Engineer: The target is a type II toxin-antitoxin system VapC family toxin from Bradyrhizobium.

Target sequence: MAKKPDSDCSCVIDTSGLHELANATGNLKAALIARLEDGTIGVPSWALQELRDLYEDDADELAPYIVKKIQLSTHVEVRAARITEELNLGFSRGAYDNHVELHTASVALNKGYTVLTSANNLAAYDGMDCAVMDLADWVENAA

Starting minibinder: NELKKEFGGPNVYILRSDSGITFVIIVRDKKFTINSDKSKSKISDEDLDKIKKIAEFLKDNADSIPPIEISFSEFIEKYLN

Analyst: Every structure and binding effect discussed here is predicted by computation, not measured.

Engineer: Consider V12N, K42F and E69L in the binder. Do they raise, lower or preserve binding?

Analyst: They lower predicted binding sharply. Polar Asn12 gives up valine's hydrophobic contact with target Val78. Phe42 rests against target Asp53 but cannot replace lysine's salt bridge, and Leu69 loses a faint contact with target Thr74. The starting design remains the running best.

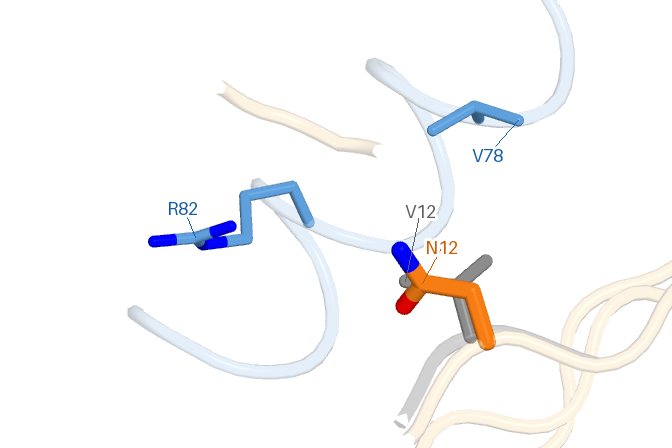
V12N beside target Val78 and Arg82, with the old side chain gray, the new one orange and target residues blue. Only one of the repeated predictions is pictured each time, with dashes for its possible hydrogen bonds; only those that persist from model to model count as bonds in the text.

Engineer: Classify T22S with K42L as affinity-enhancing, affinity-reducing or neutral.

Analyst: Strongly affinity-reducing, by prediction. Binder Thr22 lies against target Glu77, and binder Lys42 pairs with target Asp53. Leucine cannot make that charge pair, which may matter, but the variant has no reliable placement to examine.

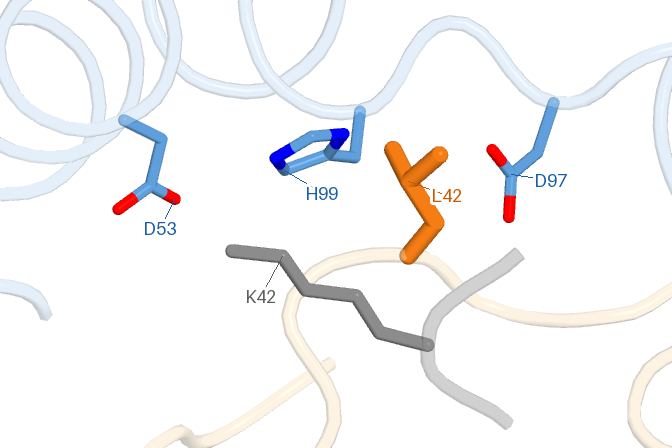
K42L overlaid on the earlier pose, with target Asp53, Asp97 and His99.

Engineer: Are L3M, F7E and F32Q favorable together?

Analyst: They are predicted to be neutral, and are not kept. Binder position 3 has no stable contact either way. Glu7 loses phenylalanine's light touch on target His75, Val78 and Arg79, Gln32 leaves target Ser92, and binder Arg28 stops packing against target Glu85. Those contacts seem dispensable here.

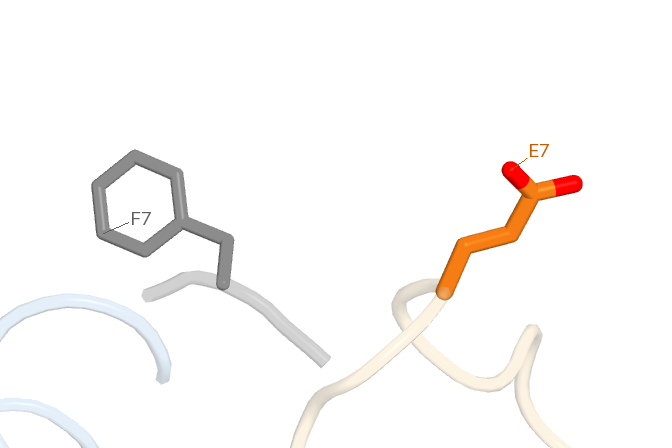
F7E, with the old binder overlaid on the new pose and no target residue near enough to draw.

Engineer: Does the R28G, K38E and P67D variant show enhanced affinity over the running best?

Analyst: No, predicted affinity is greatly diminished. Glycine removes the side chain that forms a salt bridge with target Glu85, a plausible cost. Binder Lys38 only grazes target Asp97 and His99, and binder Pro67 has no lasting contact. The variant's position is uncertain, so the cause stays open.

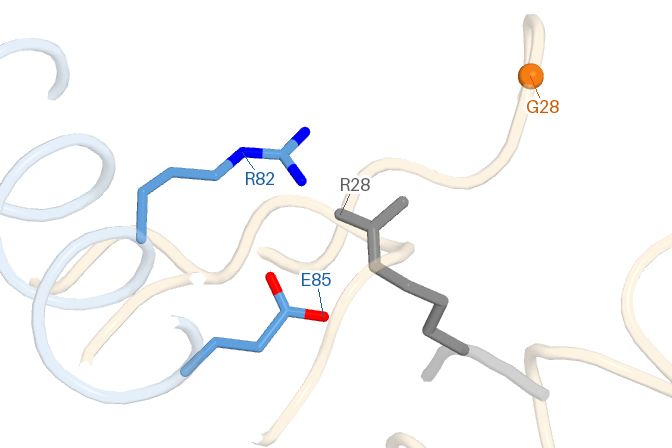
R28G overlaid on the earlier pose, with target Arg82 and Glu85.

Engineer: Do R28W, T33Y and N35Y strengthen the binder's hold?

Analyst: No, modelled binding gets much weaker, with no dependable pose. The original residues fit against a target helix at Ala81, Thr84 and Glu85, with binder Asn35 hydrogen-bonding to Thr84. Bulky aromatics may crowd that surface, and tryptophan cannot keep the Glu85 salt bridge.

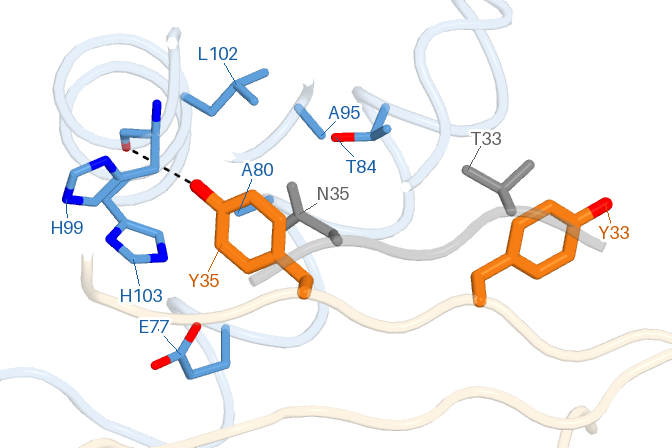
N35Y and T33Y among target residues including Ala80, Thr84 and His103.

Engineer: Consider V24G, K38R and K40Y. Does binding rise, fall or hold?

Analyst: It falls steeply in the prediction. Binder Val24 sits against target Glu77 and Ala81, while binder Lys40 contacts target Phe91 and Asp97; binder Lys38 is marginal. Glycine removes packing and may destabilize the strand, though the new contacts cannot be established.

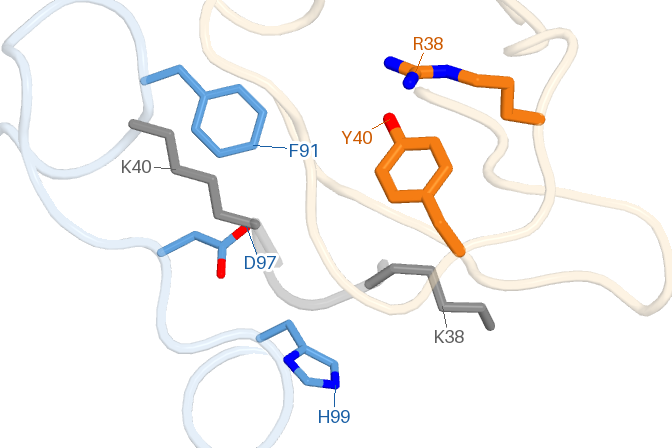
K40Y and K38R overlaid on the earlier pose, with target Phe91, Asp97 and His99.

Engineer: How would you classify V12I with N35S?

Analyst: Affinity-enhancing, as computed, and it becomes the running best. Ile12 retains the contact with target Val78, although binder Ile14 loses its packing there. Ser35 gives up the hydrogen bond to target Thr84 but nestles against Ala81, Thr84 and now Tyr96. Binder Ser36 and Lys40 gain backbone hydrogen bonds with Tyr96. The smaller serine may let this stretch settle closer, but neither mutation is tested alone.

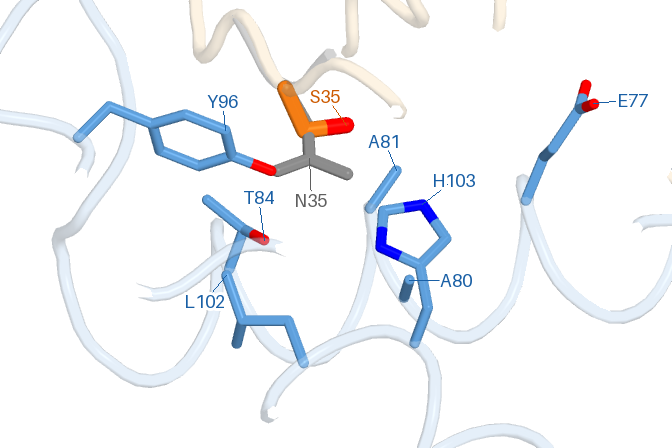
N35S among target residues including Ala81, Thr84 and Tyr96.

Engineer: Is adding T22E, I34M and L48W a favorable change?

Analyst: No, it is predicted to be unfavorable. Glu22 puts a negative charge beside target Glu77, and Met34 still touches target Phe91 but loses the backbone hydrogen bond with it. Trp48 reaches beyond Phe91 to target Ser92 and Arg93, yet repulsion and the lost bond may outweigh the added contacts.

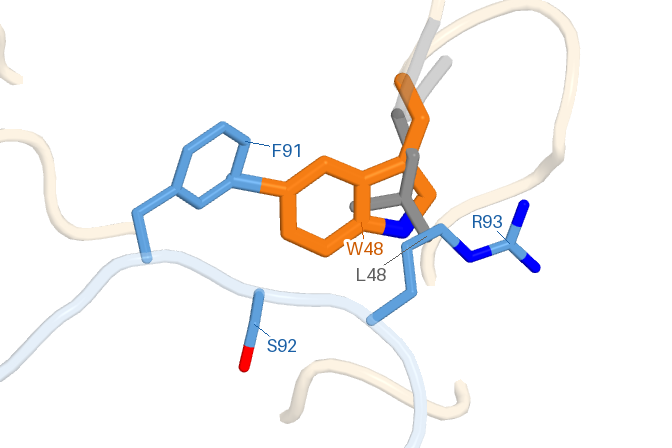
L48W with target Phe91, Ser92 and Arg93.

Engineer: Does E6S with D37L enhance affinity over the running best?

Analyst: No, expected affinity is diminished, and the binder sits differently. Its residue 6 now brushes target Gln49 and Glu50 instead of His75. Leu37 removes a like charge near target Glu77 but loses aspartate's packing against target Leu72. The changed pose makes blame hard to assign.

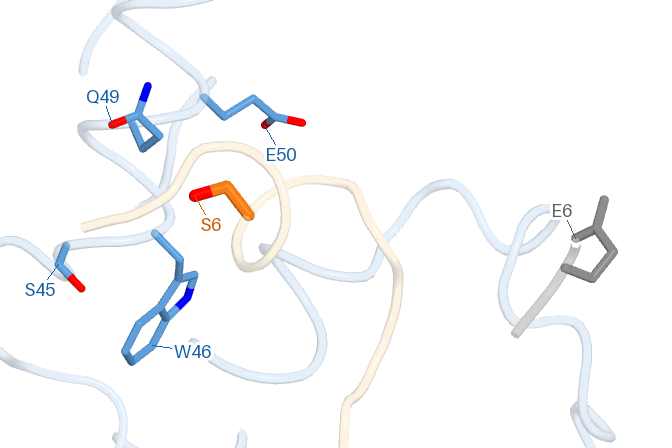
E6S, with the old binder overlaid on the new pose, near target Ser45, Trp46, Gln49 and Glu50.

Engineer: Do L3T and D37Q strengthen the hold?

Analyst: No, predicted binding stays roughly where it is, so the running best stands. Gln37 keeps the contact with target Leu72 without repelling target Glu77, while Thr3 loses leucine's packing against target Thr74 and His75. Hydrogen bonds from the binder's loop also shift, so gains and losses may cancel.

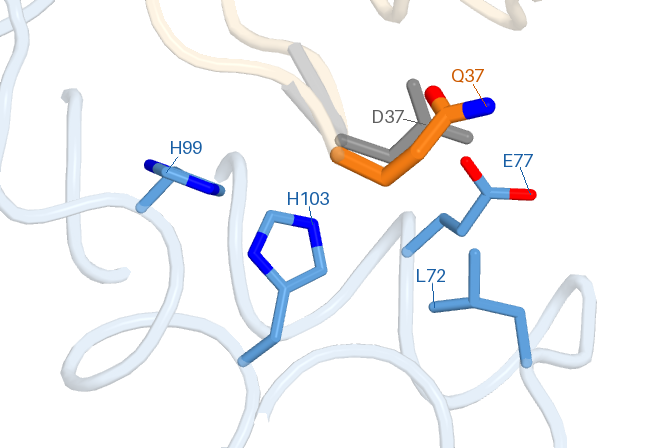
D37Q with target Leu72, Glu77, His99 and His103.

Engineer: Consider T22S, S39K and E69K. Do they raise, lower or preserve binding?

Analyst: They raise predicted binding, and all are carried forward. Ser22 trades packing for a hydrogen bond to target Glu77. Lys39 lies against target Asp97 and His99, where serine offers a backbone hydrogen bond to His99, and its positive charge may suit that acidic neighborhood. Lys69 turns a faint contact with target Thr74 into a hydrogen bond. The gain comes despite binder Lys42 losing its salt bridge.

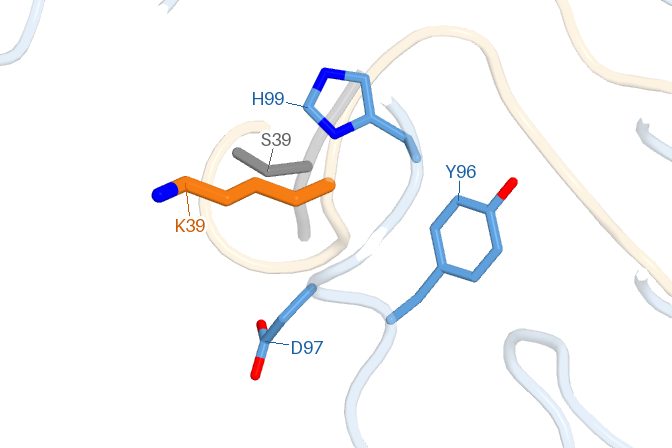
S39K with target Tyr96, Asp97 and His99.

Engineer: Classify F7V with K38E: enhancing, reducing or neutral?

Analyst: Enhancing, by prediction, giving a new running best. Val7 loses phenylalanine's contacts with target His75, Val78 and Arg82, and Glu38, like lysine, only skims target Tyr96 and His99. These local contacts do not explain the gain, though the restored salt bridge from binder Lys42 to target Asp53 may contribute.

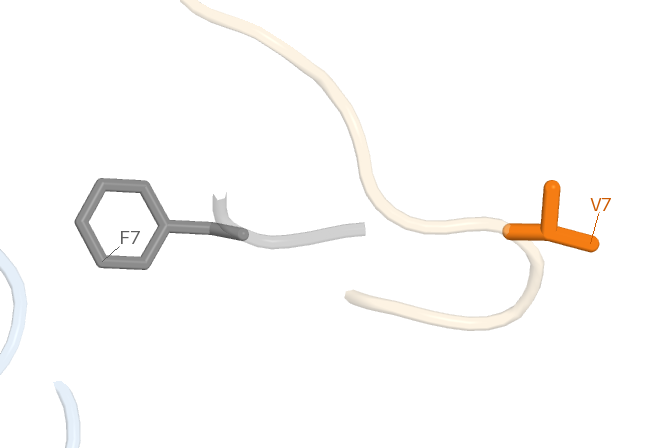
F7V, with the old binder overlaid on the new pose and no target residue near enough to draw.

Engineer: Is the step combining D37S, E38K and K40I favorable?

Analyst: No, the prediction is unfavorable. Ile40 keeps its contact with target Phe91 and backbone bond with Tyr96, but lacks lysine's amino group for hydrogen-bonding to the target backbone at Phe91 and Gly94. Ser37 scarcely reaches target Leu72, and binder residue 38 stays peripheral. The losses at binder positions 37 and 40 could both matter.

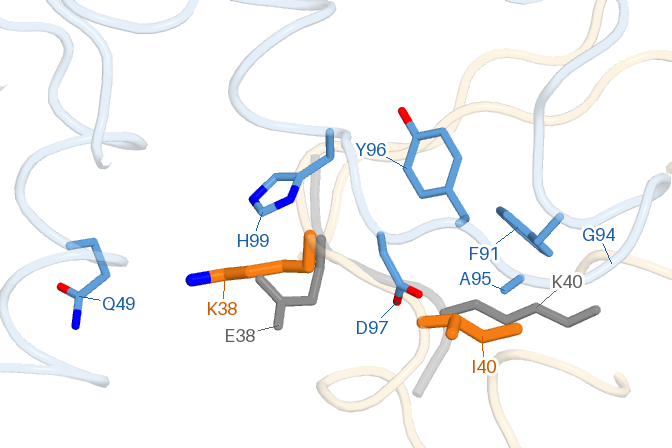
K40I and E38K with target residues including Phe91, Gly94 and Tyr96.

Engineer: Do S35Q, K42R and K69M enhance affinity over the running best?

Analyst: No, computed affinity drops greatly, and no trustworthy pose emerges. Glutamine may be too long for serine's place against target Thr84 and Tyr96. Methionine cannot reproduce lysine's hydrogen bond to target Thr74, while arginine at least keeps the charge that pairs with target Asp53.

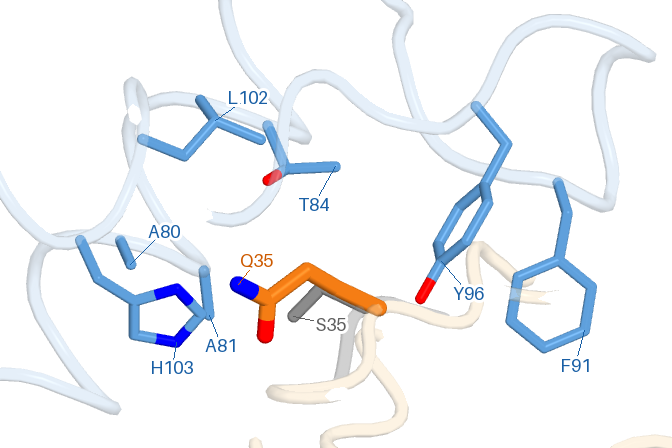
S35Q among target residues including Ala81, Thr84, Phe91 and Tyr96.

Engineer: Does I14H with S36L tighten the binder's grip?

Analyst: No, binding is predicted to be far weaker. Binder Ser36 tucks against target Phe91 and makes a backbone hydrogen bond with Tyr96, where leucine may not fit. Binder Ile14 has little target contact, but histidine could disturb its strand. Without a reliable placement, both ideas are tentative.

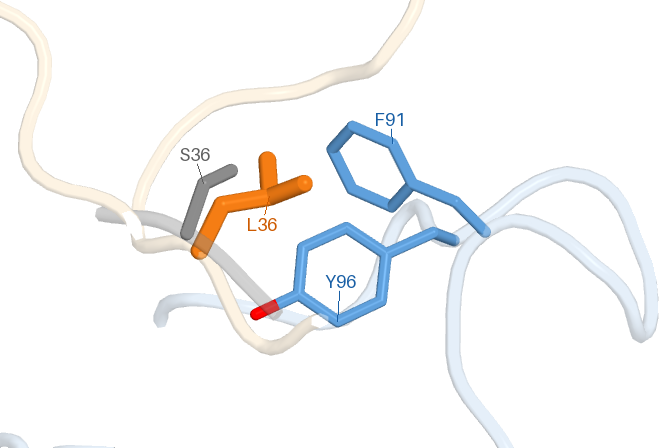
S36L overlaid on the earlier pose, with target Phe91 and Tyr96.

Engineer: Consider L3V with S35T. Is binding raised, lowered or preserved?

Analyst: Lowered, in the prediction. Val3 loses a slight contact with target Thr74. Thr35 keeps serine's contacts with target Thr84 and Tyr96 and adds Ala81, so the contacts offer no clear explanation. The extra methyl group may be awkward in a tight space.

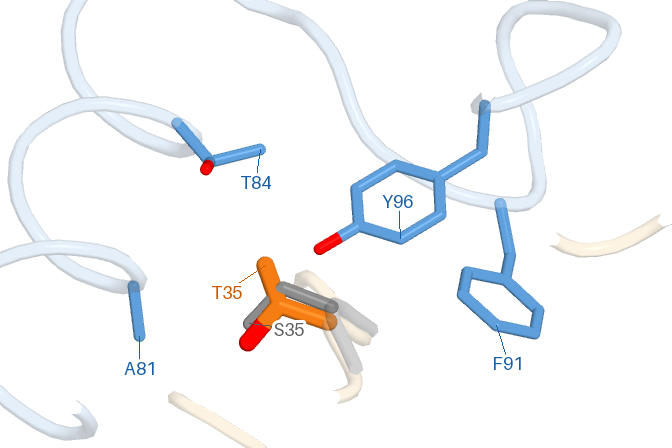
S35T with target Ala81, Thr84, Phe91 and Tyr96.

Engineer: Is S36P with K39D favorable for binding?

Analyst: No, it is predicted to be highly unfavorable, leaving the pose unresolved. In the running best, Lys39 forms a salt bridge with target Glu50, which aspartate would probably repel. Proline lacks a backbone amide hydrogen and may distort the strand where binder Ser36 meets target Phe91 and Tyr96.

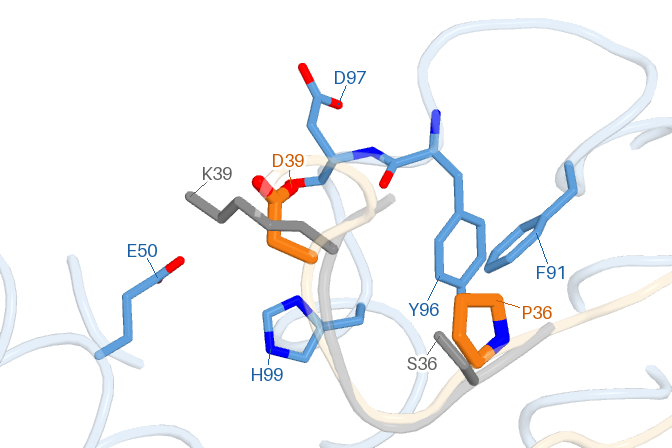
K39D and S36P overlaid on the earlier pose, with target residues including Glu50, Phe91 and Tyr96.

Engineer: Which design is best overall?

Analyst: The one carrying F7V, V12I, T22S, N35S, K38E, S39K and E69K. It is predicted to bind far better than the start, with a confidently modelled interface.

Final sequence: NELKKEVGGPNIYILRSDSGISFVIIVRDKKFTISSDEKKSKISDEDLDKIKKIAEFLKDNADSIPPIKISFSEFIEKYLN

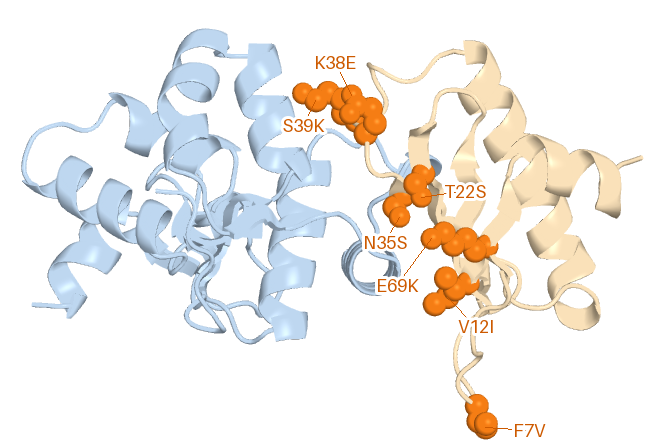
The final complex, with the target pale blue, the binder pale orange and side chains that differ from the start as orange spheres.

Engineer: What does this target want from a binder?

Analyst: The predictions favor hydrophobic binder residues Ile12, Val24 and Ile26 along the target helix spanning Glu77 to Glu85, with binder Phe23, Ile34, Ile43 and Leu48 around target Phe91. They favor small serines at binder positions 35 and 36, beside target Tyr96, and a residue at 37 that reaches target Leu72.

For polar contacts, they favor binder Ser22 at target Glu77, Arg28 at Glu85, and lysines at 39, 40, 42 and 69 facing target Glu50, the Phe91 and Gly94 backbone, Asp53 and Thr74, respectively. They disfavor bulk at binder position 35, leucine or proline at 36, acids at 22 or 39, and glycine at 24 or 28. Because every step combines mutations, these individual preferences remain inferences.